Design review of a minibinder against a Bacteroidota DUF7079 domain-containing protein

The target was a DUF7079 domain-containing protein from Bacteroidota, modelled with this sequence: MIDHQDIEIRTPVWIALSEFYLDTELTNEDFDRIAAIFQNSGLTLKELKEIDLFEVFTFLQPNLLSIAGAWSGFEEEWLLAHCEKRYRRRKNILHRLNCKFWNIFFYWMRRNCWEQIEKRMSII

The starting binder was: QRRLSEEEIRIIARLFDEFFEEFVENALELLAQRRKNGPPGPSSEKAIEAFLEAPRPQFLRAFLRLLRALRRR

The predicted pose of the binder on its target:
């Protein structure tokens, strides 16, 4: 029951975060839309970054390495199943270490996405 | 900063291998998903080959630095 409510809140956030991992360049209009989704979630910027790092990042990062080449969107049911799997492990110490390890090497590839979101959320 | 014991190094190496295999499994699953939706680009194949052939000692060294930084806390 509690997980159900968390997953409902996260579902639009996971889909929006997945766009950081597409093999396309996001536009200002895209960032406006994504920031609105984040604001409507009621989650803080810190919480959104943690959801990205621990629930999304490790399974989608290979797409930015041109390994998968997806640029039209991830299949939604597949995406949400993998995000939910990582959500359930989000507090596991080994999982968190794995995510932080890979983030050292790869955060730069989505740093601009977070900078664009931060500008929009700090304006209020 | 404390030096790591030989046993600590072995444990860290096993953790690194598990993390590296999980990353590869994620990459392979994305490739399988992508094939159903269209062929990968030529750079995708080269990136996979380069990543799989990357020297593991360089990644292990970075992993040890991360663990040392987290231990300070």
């Amino acid at each position: 029951m509690i997980d159900h409510q968390d997953i409902e809140i996260r579902t639009p956030v996971w889909i929006a975060l997945s766009e950081f991992y597409l093999d396309t360049e996001l536009t200002n209009e895209d960032f406006d839309r994504i920031a609105a989704i984040f604001q409507n979630s009621g989650l803080t910027l810190k919480e959104l970054k943690e959801i990205d790092l621990f629930e999304v990042f490790t399974f989608l990062q290979p797409n930015l390495l041109s390994i998968a080449g997806a640029w039209s969107g991830f299949e939604e049911e597949w995406l949400l199943a993998h995000c939910e799997k990582r959500y359930r492990r989000r507090k596991n110490i080994l999982h968190r270490l794995n995510c932080k390890f890979w983030n050292i090497f790869f955060y730069w590839m989505r740093r601009n996405c977070w900078e664009q979101i931060e500008k929009r959320m700090s304006i209020i | 900063q404390r030096r790591l014991s030989e046993e600590e190094i072995r444990i860290i190496a096993r953790l690194f291998d598990e993390f590296f295999e999980e990353f590869v499994e994620n990459a392979l699953e994305l490739l399988a998903q992508r094939r159903k939706n269209g062929p990968p680009g030529p750079s995708s194949e080269k990136a996979i080959e380069a990543f799989l052939e990357a020297p593991r000692p360089q990644f292990l060294r970075a992993f040890l630095r991360l663990l040392r930084a987290l231990r300070r806390r």

All structures and binding outcomes here are computer predictions, and none was measured.

The first mutant combined R34K and L66F, and the bottom line was far better predicted binding than the starting design. On the binder's first helix, R34 had hydrogen-bonded to the backbone of target A68 and rested against G69 and A70. Lysine kept that bond but lay against target A68 and W71. On the second helix, F66 kept the leucine's contacts with target L97, F101 and I104 and added K100, while binder L52 reached target I67. A lysine chain can lie well along a tryptophan, and phenylalanine covers more nonpolar surface than leucine, so either swap could have helped. Both were carried forward as the current lead.

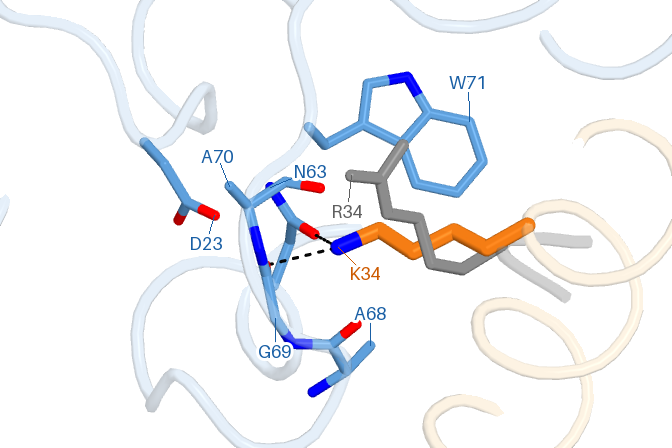
R34K near target D23, N63, A68 and W71, with the old side chain in gray, the new one in orange and target residues in blue. The close-ups each come from a single predicted structure, whose polar contacts are dashed; the description keeps to bonds found in a majority of the models.

Against the target, the mutant with L30I and A62G was predicted to perform worse than the current lead. On the first helix, I30 still met target L60, N63 and W78 but exchanged P62 and F74 for W71. On the second, glycine gave up the alanine's contact with target F105. Polar contacts were also reshuffled, with binder K34 trading its bond to target A68 for a salt bridge to D23. Glycine removes a methyl group and tends to loosen helices, a plausible cost, though the swaps were not separated. Neither was kept.

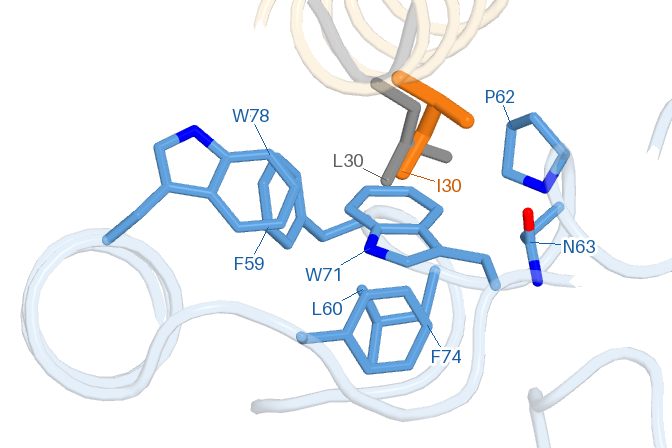
L30I among target L60, P62, N63, W71, F74 and W78.

The F23R mutant's modelled binding outperformed the current lead. Midway along the first helix, F23 had sat against target Q61, P62, L65, W102 and F106. Arginine retained P62 and W102 and formed a hydrogen bond to Q61. Next door, binder E22 gained salt bridges to target K85 and R86, while binder F19 shifted from target L97 to H95. Arginine offers a nonpolar stem and a polar tip, and the new polar contacts apparently outweighed the packing that was lost. R23 became part of the current lead.

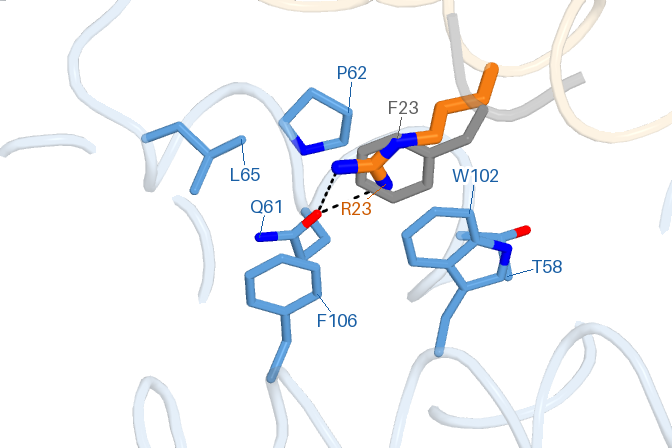
F23R beside target Q61, P62, L65, W102 and F106.

For I48R, the computed binding verdict was strongly unfavorable. I48, on the second helix, had leaned against I67 in a target loop, whereas arginine found no lasting partner. A new hydrogen bond from binder K34 to target S66 did not compensate. A long, charged side chain was probably a poor substitute in a contact between two isoleucines, and the swap was dropped.

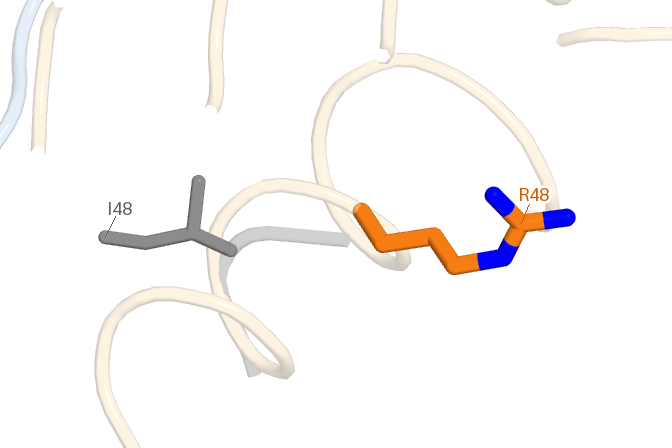
I48R, with the old binder laid onto the new pose and no target residue close enough to be drawn.

P42E together with I48H appeared to impair predicted binding severely. P42, in the loop between the binder's helices, had made no steady contact, while I48 had touched target I67. The mutant could not be placed reliably on the target, so its contacts are unknown. Another loss on replacing I48 suggested a need for nonpolar packing there, but removing the proline may also have loosened the loop. The current lead stayed as it was.

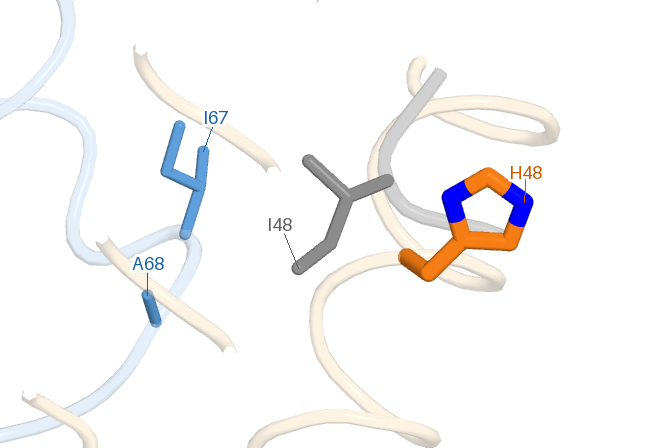
I48H near target I67 and A68, with the mutant laid onto the earlier design's pose.

The bottom line on L52Y was poorer predicted binding. L52, on the second helix, had only grazed target L65, and tyrosine made fuller contact with it. Elsewhere, binder R23 gained a hydrogen bond to the backbone of target T58, and binder L30 reached target P62. These gains do not explain the decline. Leucine was retained.

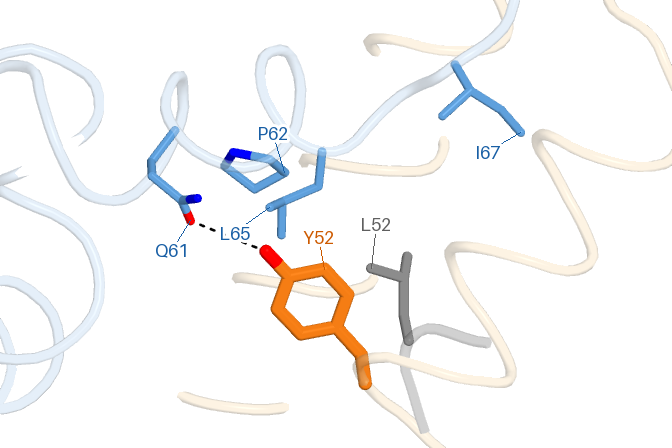
L52Y beside target Q61, P62, L65 and I67.

Against the target, the mutant pairing L4F with L30I performed better in the predictions than the current lead. Position 4, near the binder's N terminus, had no steady target contact before or after. I30 met the same target residues as the leucine had, namely L60, N63, F74 and W78, and binder F59 newly reached target F106. A subtle change in fit is possible, but neither swap could be credited alone. The result did suggest that the earlier loss with L30I owed more to A62G or to the different background. Both swaps joined the current lead.

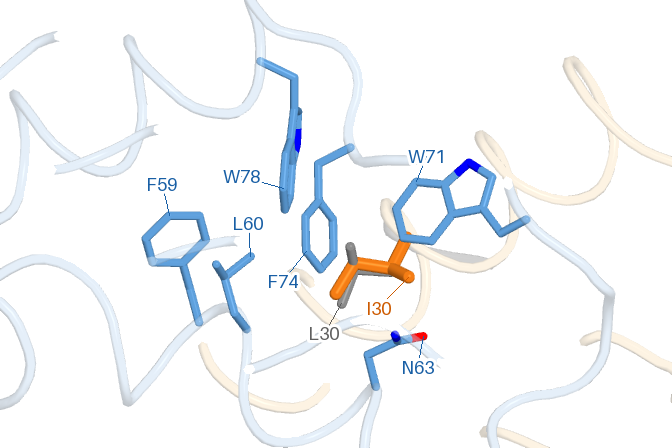
L30I among target F59, L60, N63, W71, F74 and W78.

The K36R mutant's computed binding fell short of the current lead. Near the end of the first helix, K36 had scarcely reached target E75, and arginine made a salt bridge to it. However, binder E29 lost its hydrogen bond to target H82, binder I48 left target I67, and binder F59 left target F106. The new charge pair may have been worth less than the contacts that slipped elsewhere. It was not kept.

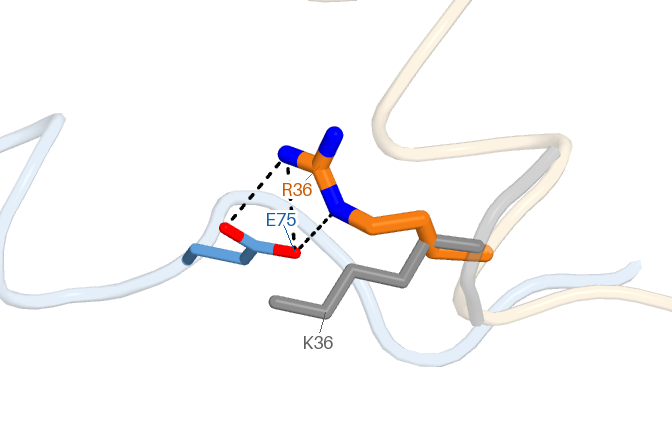
K36R beside target E75.

For I30L with F59S, the predicted verdict on binding was strongly unfavorable. I30 had sat among target L60, N63, F74 and W78, and binder F59, on the second helix, had engaged the aromatic cluster of target F101, W102, F105 and F106. No trustworthy arrangement of the mutant complex emerged. Since earlier leads had carried L30, the likelier cause was F59S, which offered a small polar side chain to a broad nonpolar surface, although that swap was not tested alone. Both were discarded.

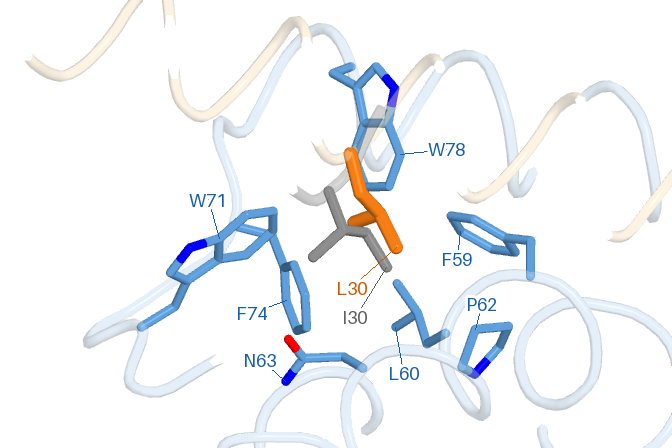
I30L among target L60, P62, N63, W71, F74 and W78.

R23Y appeared to weaken modelled binding by a large margin. Tyrosine spread across target Q61, P62, L65, W102 and F106, as the original phenylalanine had, and gave up the arginine's hydrogen bond to Q61. Binder N26 gained hydrogen bonds to target T58 and R86, but binder E22 lost its salt bridge to target K85, and binder F19 moved from target L94 and H95 to L97. This undid much of the rearrangement seen with F23R, suggesting that the polar contacts around arginine mattered more than broad coverage by a ring. R23 stayed.

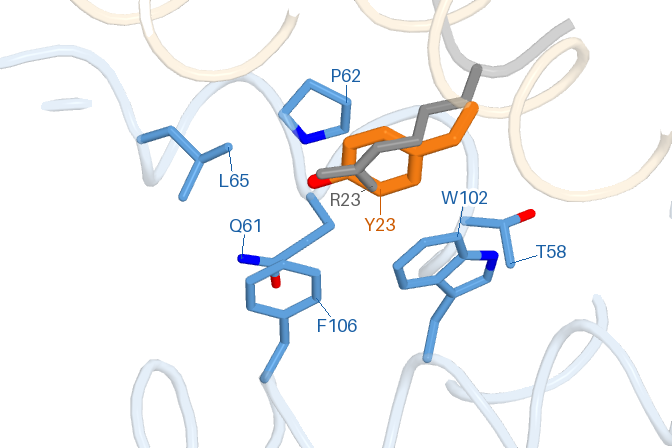
R23Y beside target T58, Q61, P62, L65, W102 and F106.

With R23Q and K36V, the bottom line was weaker predicted binding. Q23 still touched target W102, but it left P62 and hydrogen-bonded to the backbone of T58 in place of Q61. V36 lost the lysine's marginal contact with target E75. Binder E22 also lost its salt bridges to target K85 and R86, which had arrived with R23. Polarity alone therefore seemed insufficient at position 23, although valine, which is less suited to helices than lysine, may have contributed. Neither swap went forward.

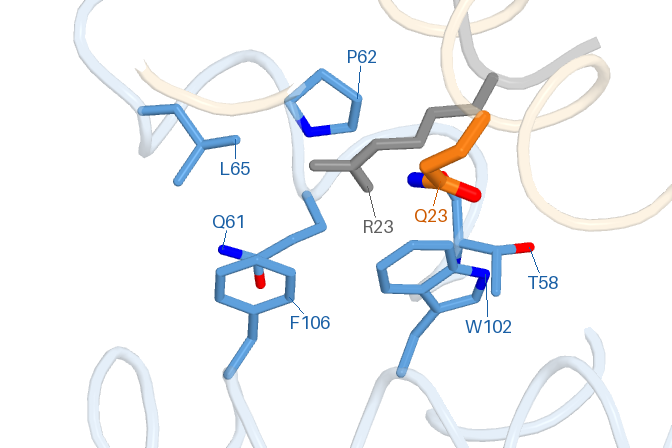
R23Q near target T58, Q61, P62 and W102.

Against the target, the G38Y mutant was predicted to perform on par with the current lead. G38, in the binder's connecting loop, had only brushed target A70, and tyrosine made no persistent contact. Binder K34 gained a hydrogen bond to target S66 without evident benefit. The ring apparently found nothing useful to rest on, and glycine remained.

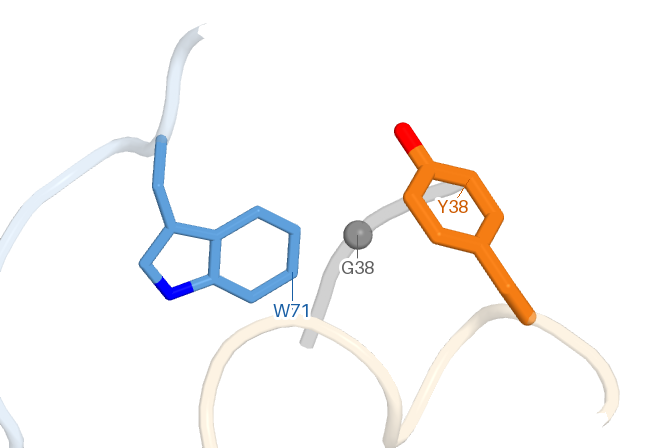
G38Y near target W71, with the old binder laid onto the new pose.

The mutant carrying K36R and I48R underperformed the current lead in modelled binding. R36 again formed a salt bridge with target E75, and R48 again failed to replace the isoleucine's contact with target I67. Each swap had already done poorly alone, so the direction was consistent. The loss was smaller than I48R had caused in an earlier lead, however, so the penalties did not simply add. The pair was dropped.

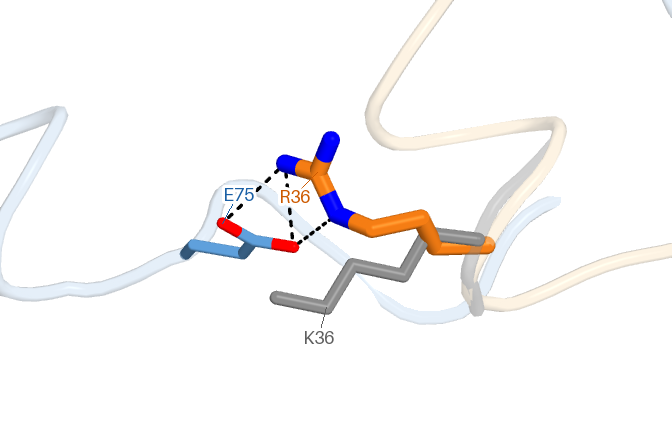
K36R next to target E75.

Looking at N37D with L52F, the computed binding verdict was neutral. At the end of the first helix, N37 had hydrogen-bonded to target E75, and aspartate bonded to S72 instead, perhaps avoiding the like charge. On the second helix, F52 settled against target P62 and L65, where leucine had only skimmed L65. Meanwhile binder A27, E29 and I30 lost contacts with target P62, H82 and L60, respectively. Gains and losses may have cancelled, and the current lead was unchanged.

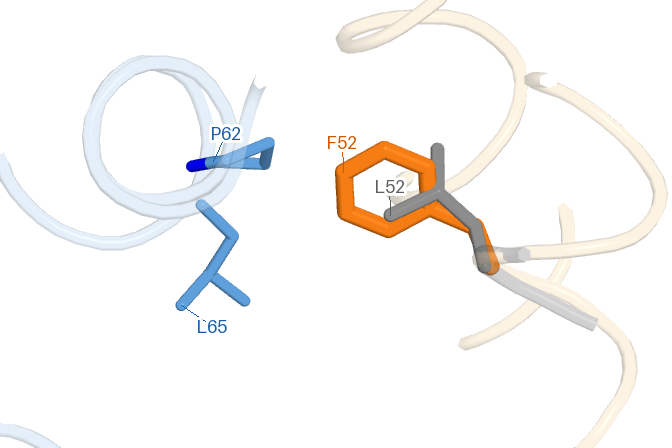
L52F beside target P62 and L65.

K36R combined with P39V appeared to have little effect on predicted binding. R36 made its salt bridge to target E75. In the connecting loop, P39 had lightly touched target A70, whereas valine lay against G69 and W71, and binder P40 gained a backbone hydrogen bond with target G69. Against this, binder E29 lost its hydrogen bonds to target W78 and H82 and sat near the like charge of E75. Since K36R alone had hurt the same lead, the new loop contacts may have offset its cost. Neither swap was adopted.

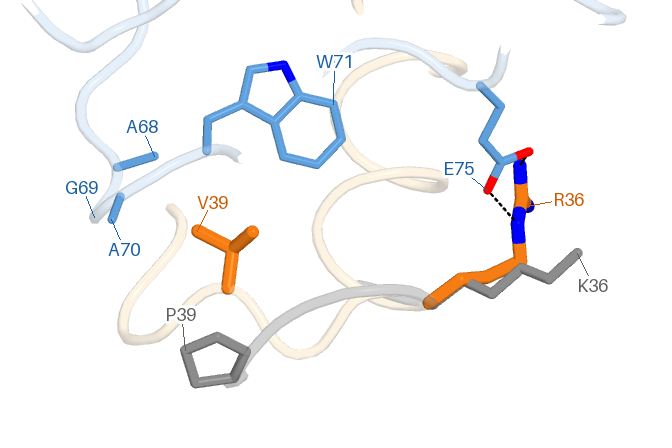
P39V and K36R with target A68, G69, A70, W71 and E75.

The bottom line on R23W with N26D was much poorer predicted binding. W23 covered target P62, L65, W102 and F106 but lacked the hydrogen bond to Q61. One turn along the helix, D26 kept the asparagine's contact with target F59 and added a salt bridge to R86. Binder I30, I48 and F59 lost touch with target L60, I67 and F101, respectively. The bulky ring may have unseated both helices, which would fit the poorer showing of other aromatics at position 23, but the share due to N26D is unknown. Both swaps were set aside.

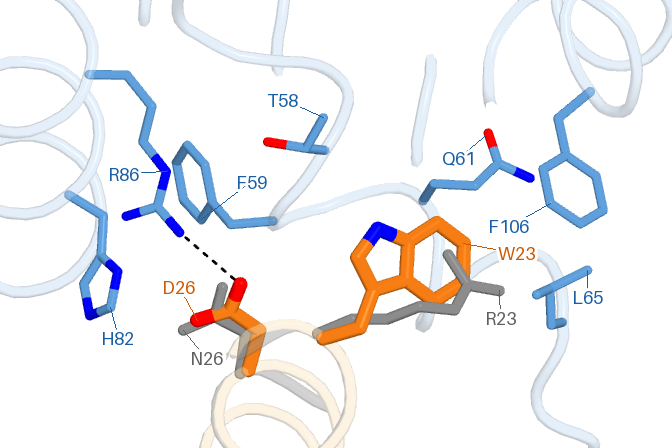
R23W and N26D with target F59, Q61, L65, H82, R86 and F106.

Against the target, the mutant with E29Y and F59H was computed to perform far worse than the current lead. Binder E29 had hydrogen-bonded to target W78 and H82, and binder F59 had nestled among target F101, W102, F105 and F106. The mutant's placement was too uncertain to give new contacts. Losing the carboxylate, putting a more polar ring into the aromatic cluster, or both could have been responsible. Neither swap was kept.

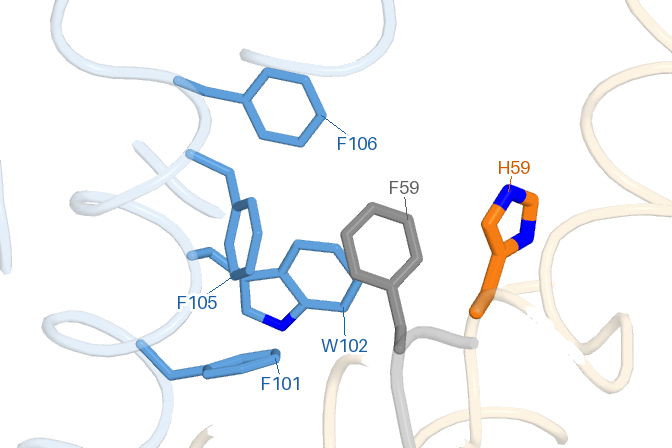
F59H near target F101, W102, F105 and F106, with the mutant laid onto the earlier design's pose.

The best design overall carried L4F, F23R, L30I, R34K and L66F. It had a confidently modelled interface and was predicted to bind far better than the start.

Its sequence was: QRRFSEEEIRIIARLFDEFFEERVENALEILAQKRKNGPPGPSSEKAIEAFLEAPRPQFLRAFLRFLRALRRR

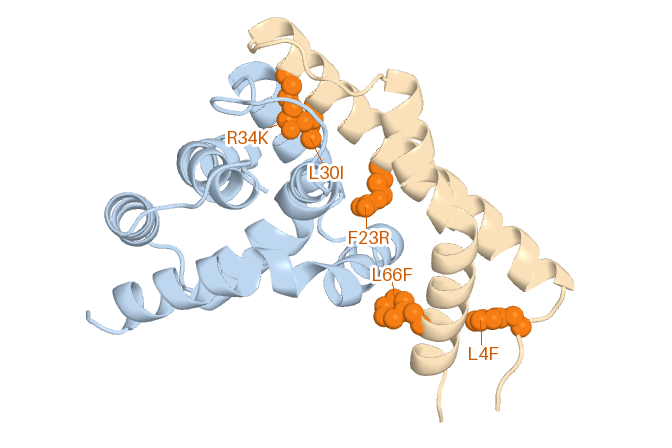
The whole final complex, with the target in pale blue, the binder in pale orange and side chains that differ from the start as orange spheres.

On the binder's first helix, the predictions favored a mixture of polar and nonpolar side chains. The clearest preference was for R23, which bonded to target Q61 while lying against P62 and W102. Beside it, binder E22 paired with target K85, R86 and R89. Further along, binder E29 bonded to target W78 and H82, binder I30 sat among target L60, N63, F74 and W78, and binder K34 engaged target D23, N63 and the loop from I67 to W71. I30 and K34 each arrived with another swap, so their individual value is less certain. Binder L15, F19 and F20 supplied nonpolar contact around target L94, H95 and W102 but were never varied.

On the second helix, the predictions favored nonpolar side chains: binder I48 against target I67, and binder F59, A62, F63 and F66 along the target helix from L97 to F106. They argued against arginine at 48 and aromatic rings at 23 and, from paired swaps only, against glutamine at 23, histidine at 48, polar residues at 59 and glycine at 62. Larger rings at 38 or 52 and a salt bridge from position 36 brought no predicted gain in the mutants tried, so any added contact is best weighed against what it displaces elsewhere.